# Side-chain variation at a nanobody interface with the toxin HicA

The nanobody examined here covers a surface of the toxin HicA, from Cyanobacteriota, that is formed mainly by helices, with contributions from loops and a strand. Leucine and isoleucine side chains give this surface a hydrophobic character, while lysines and acidic residues add charges of both signs.

Target sequence: MSNFPSVKAKDFIKVLEKLSFYLDRQKGSHAIYKDSHGKRVVVPIHSGKDLKQGTLMGMIQDIGIDKETFFELLGK

Starting nanobody: QLQLVESGGGLVQAGGSMRLSCAASGTLVILRMGWHRQAPGKQRELVAKILVDIISYDDSVKGRFTISRDNTKNTVYLQMNSLKVEDTAVYYCAARIYDPPGVEYWGQGTQVTVSS

Predicted structure:
């Protein structure tokens, strides 16, 4: 099992935007993104900090894409 | 359900050009579209793909082939220039849907034959 590249909240949000997610609302340090197909992803906003691997995997799963596709969209 | 229909294949002389089209119909949201090819006795190989705004080409076709997409028609195109005999293959359109992950749909294939 290989390690994931590090991913910051801002990088994750760029992938969400490529997938046509929009910011629905911000609730404290969490941003809620939605798309037009009923998907919802909660992004912890901690400037400059990497997303923890378990959190990242849960967020990728919430999008409904596989990790290979996510990292392809990320471009790293 | 997603249906992919390829068109545009045929016979062309080396050095020539050909444009393939693949129209997708159905209710599923398409994440990635692309072209693969399979020459006789060979495994199917990726030729070109579009994943949202990311375009990728196999090294053997860079500078000669151009993939493009018309999102209003859910159609992907492959413009093939400077064709070589080794480009002879059945070309398949492929689409990967948005949720569930890992599901890919394929067209029937269209024969491209490049004669010397």
């Amino acid at each position: 099992m290989s390690n994931f590249p590090s991913v910051k909240a801002k990088d994750f949000i760029k992938v969400l935007e490529k997938l046509s997610f929009y910011l629905d609302r911000q609730k404290g340090s969490h941003a809620i993104y939605k798309d037009s197909h009923g998907k919802r992803v909660v992004v912890p906003i901690h400037s400059g900090k990497d997303l923890k691997q378990g959190t990242l995997m849960g967020m990728i799963q919430d999008i409904g894409i596989d990790k290979e596709t996510f990292f392809e969209l990320l471009g790293k | 359900q997603l249906q992919l229909v390829e068109s545009g294949g045929g016979l062309v002389q080396a050095g020539g050009s050909m444009r393939l089209s693949c129209a997708a119909s159905g209710t599923l949201v398409i994440l990635r579209m692309g072209w693969h090819r399979q020459a006789p006795g060979k495994q199917r190989e990726l030729v070109a793909k579009i994943l949202v705004d990311i375009i990728s080409y196999d090294d053997s076709v860079k500078g000669r082939f151009t993939i493009s997409r018309d999102n209003t028609k859910n159609t992907v195109y492959l413009q093939m220039n400077s064709l070589k005999v080794e480009d002879t293959a059945v070309y398949y359109c492929a689409a990967r849907i948005y949720d569930p992950p890992g599901v890919e749909y394929w067209g029937q294939g269209t024969q491209v034959t490049v004669s010397s």

Every structure and every effect on binding described here is predicted by computation rather than measured. Residues are numbered sequentially along each chain, without an antibody numbering scheme.

In the starting design, Val29 and Leu31 of the nanobody's first binding loop, CDR1, rest on target His37 and Thr69. In CDR2, Leu51 through Ile54 cover target Lys18, Thr69, Glu72 and Leu73. Binder Arg32 and Lys49 both pair with target Glu72, and CDR3 lies along target Asp35, His37, Lys39 and Gly64 through Asp66. Each design is made from and compared with the current lead, initially this starting sequence.

## D99S

The CDR3 mutation D99S leaves the nanobody about as likely to bind, by the model, and is not retained. Asp99 lies against target Lys39 and Gly64 and forms a salt bridge with the lysine, whereas serine only grazes both. The bridge therefore seems to contribute little in this background.

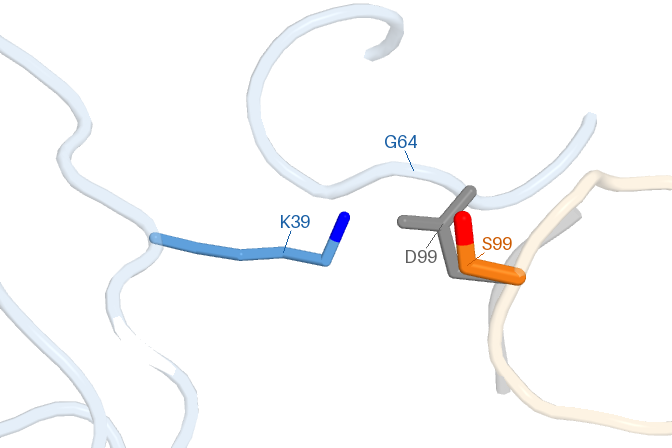
D99S beside target Lys39 and Gly64, with the old side chain in gray, the new one in orange and target residues in blue. The close-ups each come from a single predicted structure, whose polar contacts are dashed; the description keeps to bonds found in a majority of the models.

## L51I

With L51I in CDR2, the design underperforms the start in silico. Leu51 sits against the target's helical residues Thr69, Glu72 and Leu73, but the variant cannot be placed reliably on HicA. Since isoleucine has the same size and similar hydrophobicity, its branching near the backbone may be the difficulty.

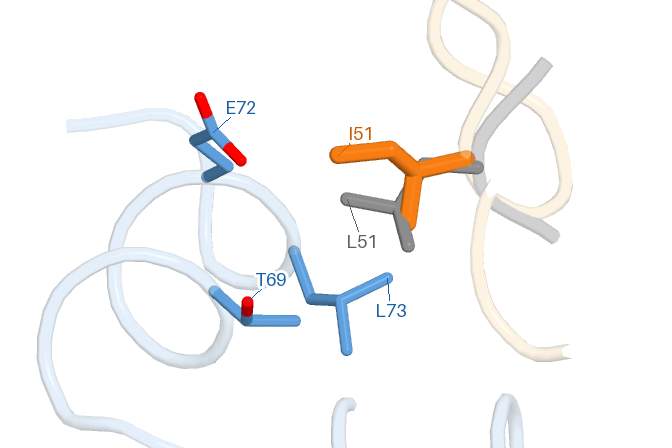
L51I with target Thr69, Glu72 and Leu73.

## L51H

L51H makes the nanobody less likely to bind, by the model. No dependable arrangement of the complex emerges. A flat, polar imidazole is plausibly a poor substitute for leucine against target Thr69 and Leu73, and binder Leu51 stays.

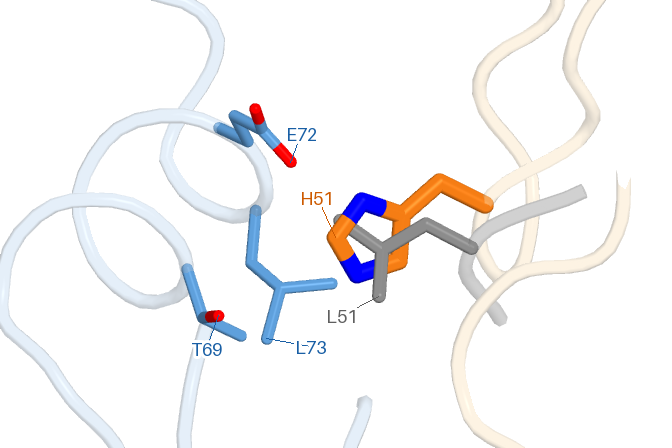
L51H beside target Thr69, Glu72 and Leu73.

## V52A

The CDR2 mutation V52A outperforms the start in silico and gives the new lead. Valine presses against target Lys18 and Leu73, which alanine scarcely reaches. Elsewhere, binder Leu31 gains contact with target Ile65, binder Ile54 meets target Glu72, and binder Asp99 forms a backbone-to-backbone hydrogen bond with target Gly64.

In exchange, binder Tyr98 loses its hydrogen bond to target Asp35 and its contact with His37, and Asp99 no longer nestles against target Lys39. The smaller side chain may allow the whole interface to settle differently.

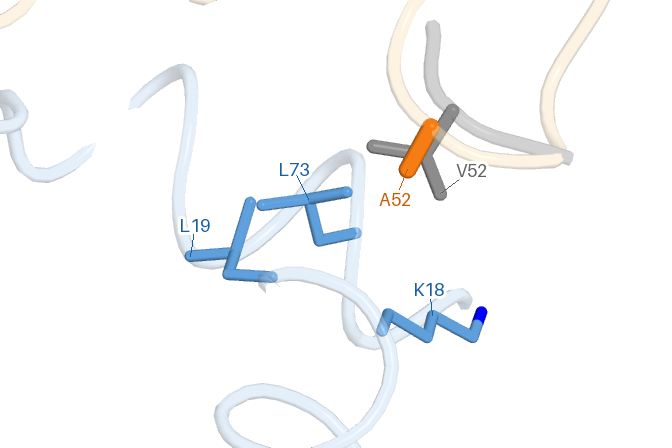
V52A with target Lys18, Leu19 and Leu73.

## Y98D

Introducing Y98D into CDR3 makes the design far less likely to bind, by the model. In the current lead, Tyr98 lies on target Lys39, Ile63 and Ile65, while the aspartate variant has no trustworthy placement. A short carboxylate probably cannot replace a ring against two isoleucines, even with a lysine nearby.

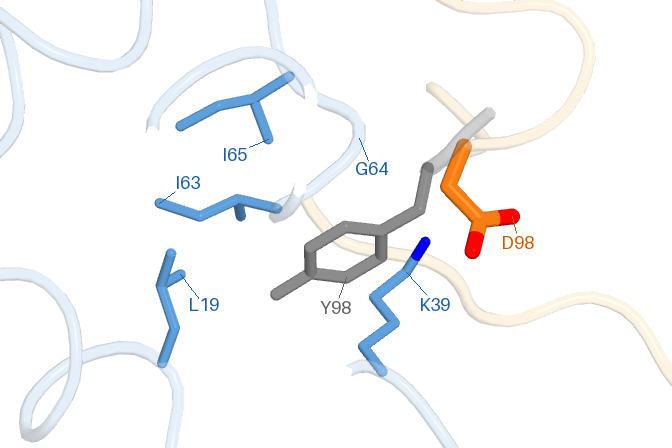
Y98D laid onto the earlier design's pose, with target Leu19, Lys39, Ile63, Gly64 and Ile65.

## D53G

D53G, in CDR2, underperforms the current lead by a wide margin in silico. Asp53 both touches target Lys18 and pairs with its charge, and with glycine the geometry of the complex becomes uncertain. Loss of the salt bridge and greater loop flexibility could each contribute.

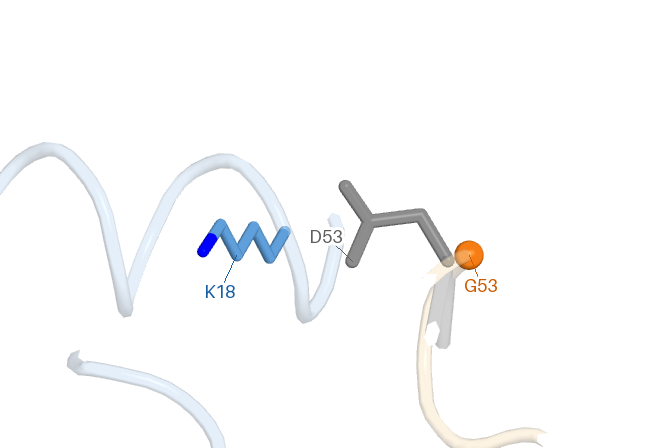
D53G beside target Lys18.

## Y98H

The Y98H design is less likely to bind than the current lead, by the model. Histidine keeps contact with target Ile65, touches Gly64 and hydrogen-bonds to the Ile63 backbone, but gives up tyrosine's packing against Lys39 and Ile63. Binder Arg96 gains a salt bridge to target Asp66 and binder Asp99 regains packing against target Lys39, while binder Asp53 and Ile54 lose theirs against target Lys18 and Glu72. The added polar bonds apparently do not compensate for the lost packing.

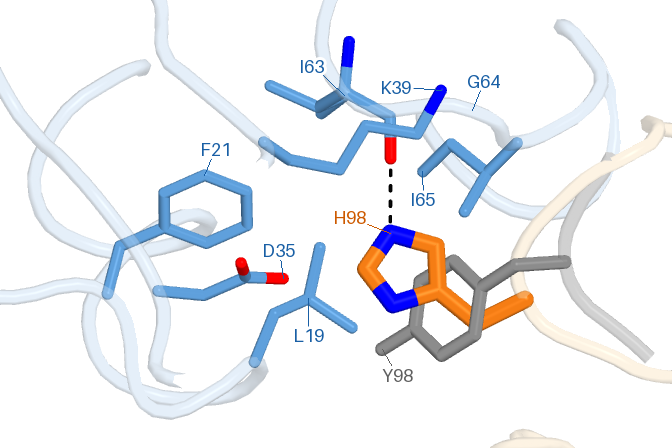
Y98H among target residues including Leu19, Lys39, Ile63, Gly64 and Ile65.

## K49Y

K49Y, in CDR2, makes the nanobody more likely to bind, by the model, and joins V52A in the current lead. Lysine's salt bridge with target Glu72 gives way to a tyrosine that both hydrogen-bonds to the glutamate and lies against it. The rigid ring may help by adding contact surface while preserving a polar partner for the carboxylate.

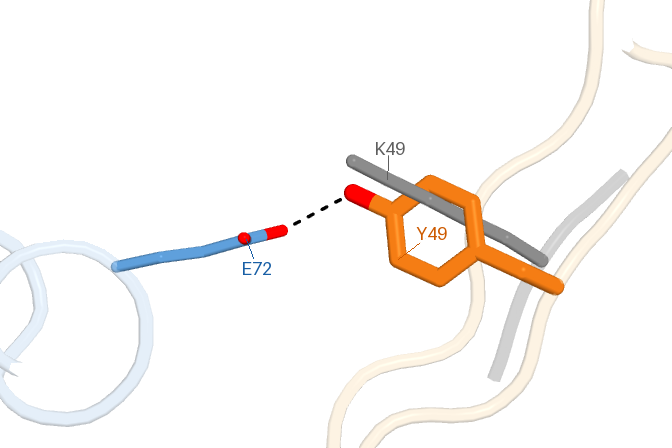
K49Y beside target Glu72.

## L51F/D99T

Together, L51F and D99T greatly underperform in silico. In the current lead, Leu51 fits against target Thr69, Glu72 and Leu73, and Asp99 bonds with target Lys39 and Gly64. The double mutant finds no convincing position. Crowding by phenylalanine would agree with the earlier sensitivity of position 51, but the two mutations' effects cannot be separated.

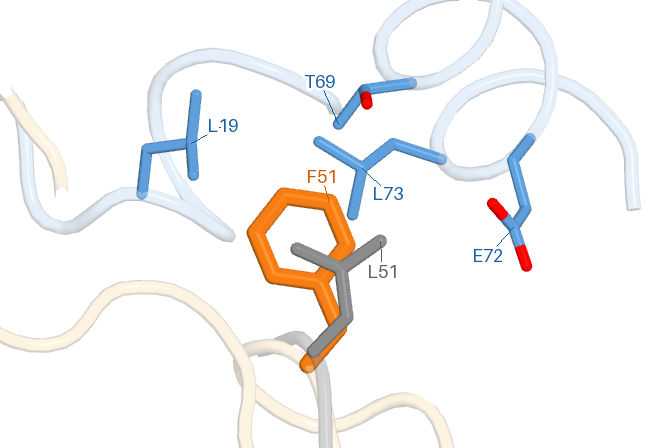
L51F with target Leu19, Thr69, Glu72 and Leu73.

## A52W

By the model, A52W leaves the design far less likely to bind. Ala52 rests on target Lys18 in the current lead, and the tryptophan variant yields no reliable complex. Taken with alanine's advantage over valine, this suggests that there is little room here.

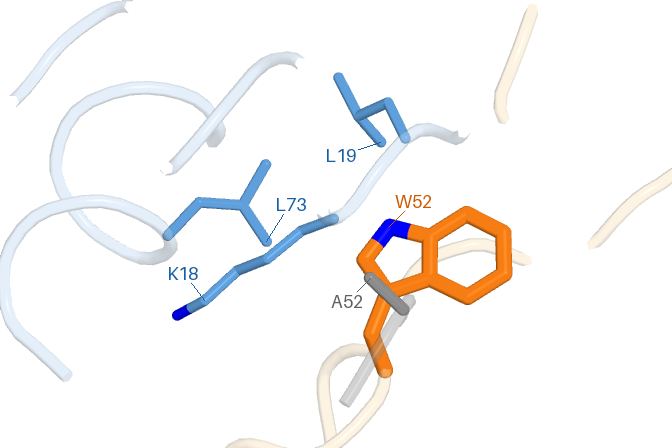
A52W with target Lys18, Leu19 and Leu73.

## A52M/D53W

The A52M/D53W design underperforms heavily in silico. Both original residues contact target Lys18, and the placement of their replacements is unresolved. The pair adds bulk and removes a salt bridge, either of which might account for the decline.

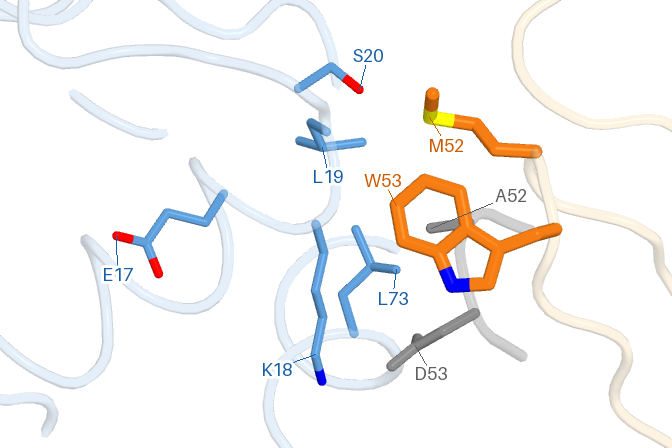
A52M/D53W with target Glu17, Lys18, Leu19, Ser20 and Leu73.

## L51I in the V52A/K49Y background

Applied to the current lead, L51I makes the nanobody far less likely to bind, by the model. Leucine's fit against target Thr69, Glu72 and Leu73 again gives way to an uncertain complex. The apparent preference for its shape thus survives the neighboring mutations.

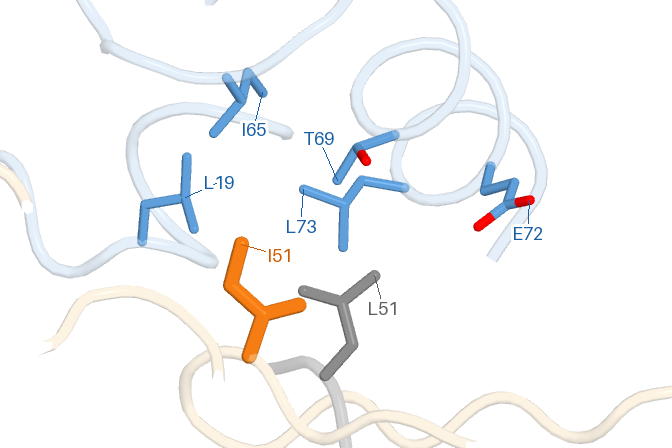
L51I with target Leu19, Ile65, Thr69, Glu72 and Leu73.

## L31V/D99S

Combining L31V in CDR1 with D99S produces a design that underperforms in silico. Leu31 leans on target Ile65, whereas valine only brushes Ile65 and Leu19. Ser99 keeps the backbone hydrogen bond to target Gly64 but lacks the Lys39 salt bridge, and binder Arg96 gains a hydrogen bond to target Thr69. The earlier neutrality of D99S points toward L31V, although that result comes from a different background and does not settle the cause.

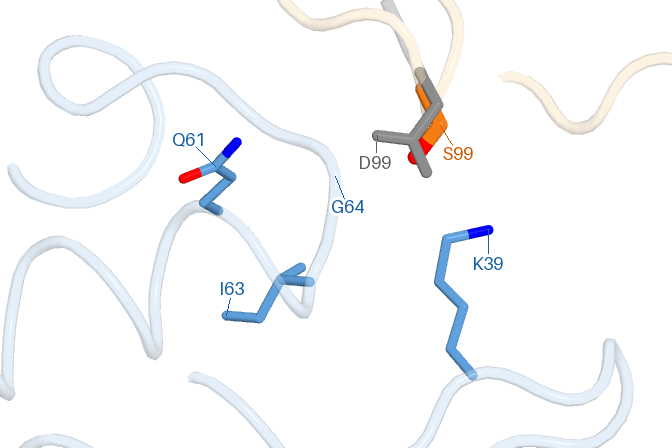
D99S with target Lys39, Gln61, Ile63 and Gly64.

## I54V

Shortened by I54V in CDR2, the design is less likely to bind, by the model. Isoleucine spans target Glu72 and Leu73, while valine reaches only Leu73. Binder Tyr49 loses its hydrogen bond to target Glu72, and binder Val29 and Leu31 part from target His37 and Ile65. Binder Arg32 and Arg96 gain salt bridges to Glu72, with Arg96 also bonding to target Thr69, but these additions appear insufficient.

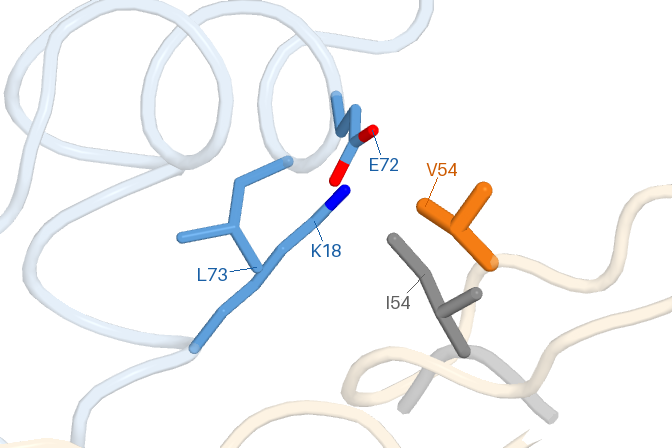
I54V with target Lys18, Glu72 and Leu73.

## D53F

D53F underperforms the current lead severely in silico. It removes the charged partner of target Lys18, and no credible binding geometry results. Because glycine and phenylalanine both fare poorly, the missing carboxylate is the simplest shared explanation.

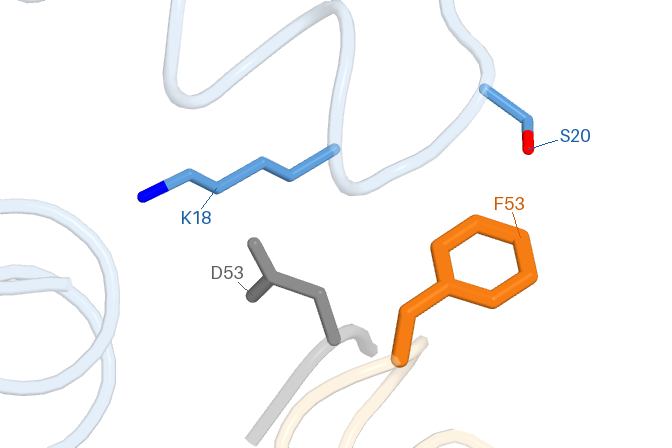
D53F beside target Lys18 and Ser20.

## Y98F/P100L

With Y98F/P100L in CDR3, the design is far more likely to bind, by the model, and both mutations enter the current lead. Phe98 retains tyrosine's contacts with target Lys39, Ile63 and Ile65 and adds Leu19. Pro100 makes no consistent contact, and Leu100 only skims target Gly64. Removing the hydroxyl plausibly suits this hydrophobic patch, but replacing proline may also reshape the loop, so neither mutation can be credited alone.

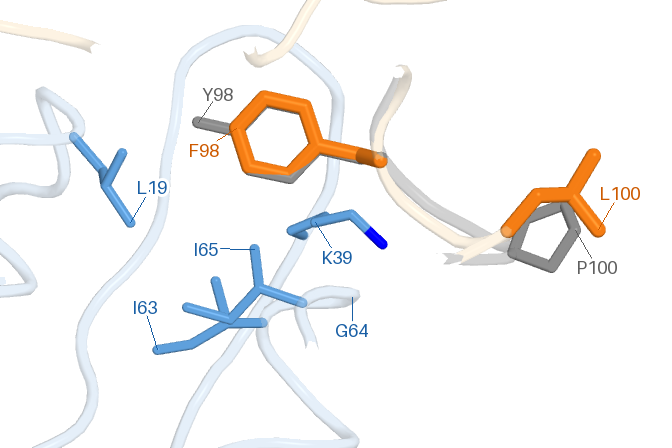
Y98F/P100L with target Leu19, Lys39, Ile63, Gly64 and Ile65.

## V29T

The CDR1 mutation V29T performs on a par with the current lead in silico and is not retained. Threonine resembles valine in shape and likewise rests on target His37, suggesting that this contact tolerates a hydroxyl.

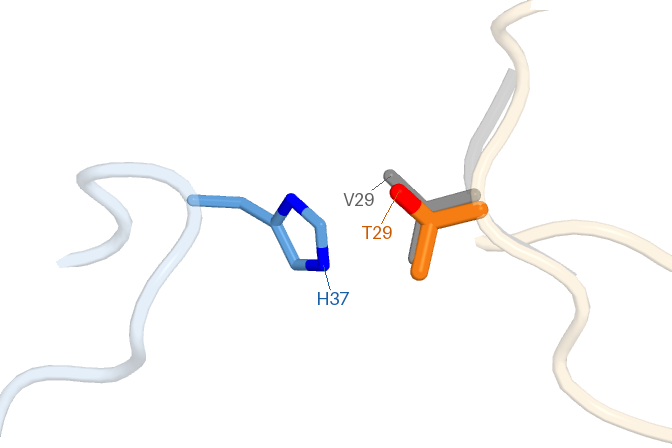
V29T beside target His37.

## K49Y/V52A/Y98F/P100L and the preferences of HicA

The best design carries K49Y/V52A/Y98F/P100L. It far outperforms the start in silico, and its interface is predicted with confidence.

Final nanobody: QLQLVESGGGLVQAGGSMRLSCAASGTLVILRMGWHRQAPGKQRELVAYILADIISYDDSVKGRFTISRDNTKNTVYLQMNSLKVEDTAVYYCAARIFDLPGVEYWGQGTQVTVSS

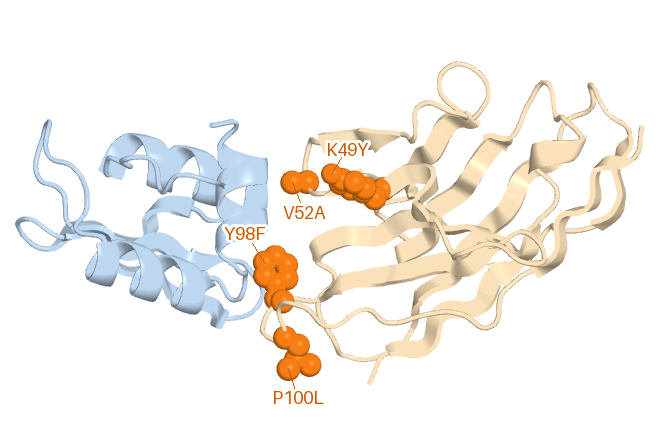
The whole final complex, with HicA in pale blue, the nanobody in pale orange and side chains that differ from the start as orange spheres.

The predictions favor a closely fitted CDR2, with Leu51 and Ile54 against target Glu72 and Leu73, Tyr49 hydrogen-bonded to that glutamate, a small residue at 52, and Asp53 paired with target Lys18. In CDR3 they favor a nonpolar aromatic ring at 98, tested together with Leu100, over target Leu19, Ile63 and Ile65. Binder Leu31 and Pro101 also cover target Ile65, while binder Asp99 bonds to the target backbone at Gly64.

Binder position 29 accepts threonine, and position 99 accepts serine at least in the starting background. The predictions disfavor isoleucine or histidine at 51, bulk at 52, loss of the carboxylate at 53, a shorter side chain at 54, and aspartate or histidine at 98. They also give little reason to trade well-fitted packing for additional salt bridges.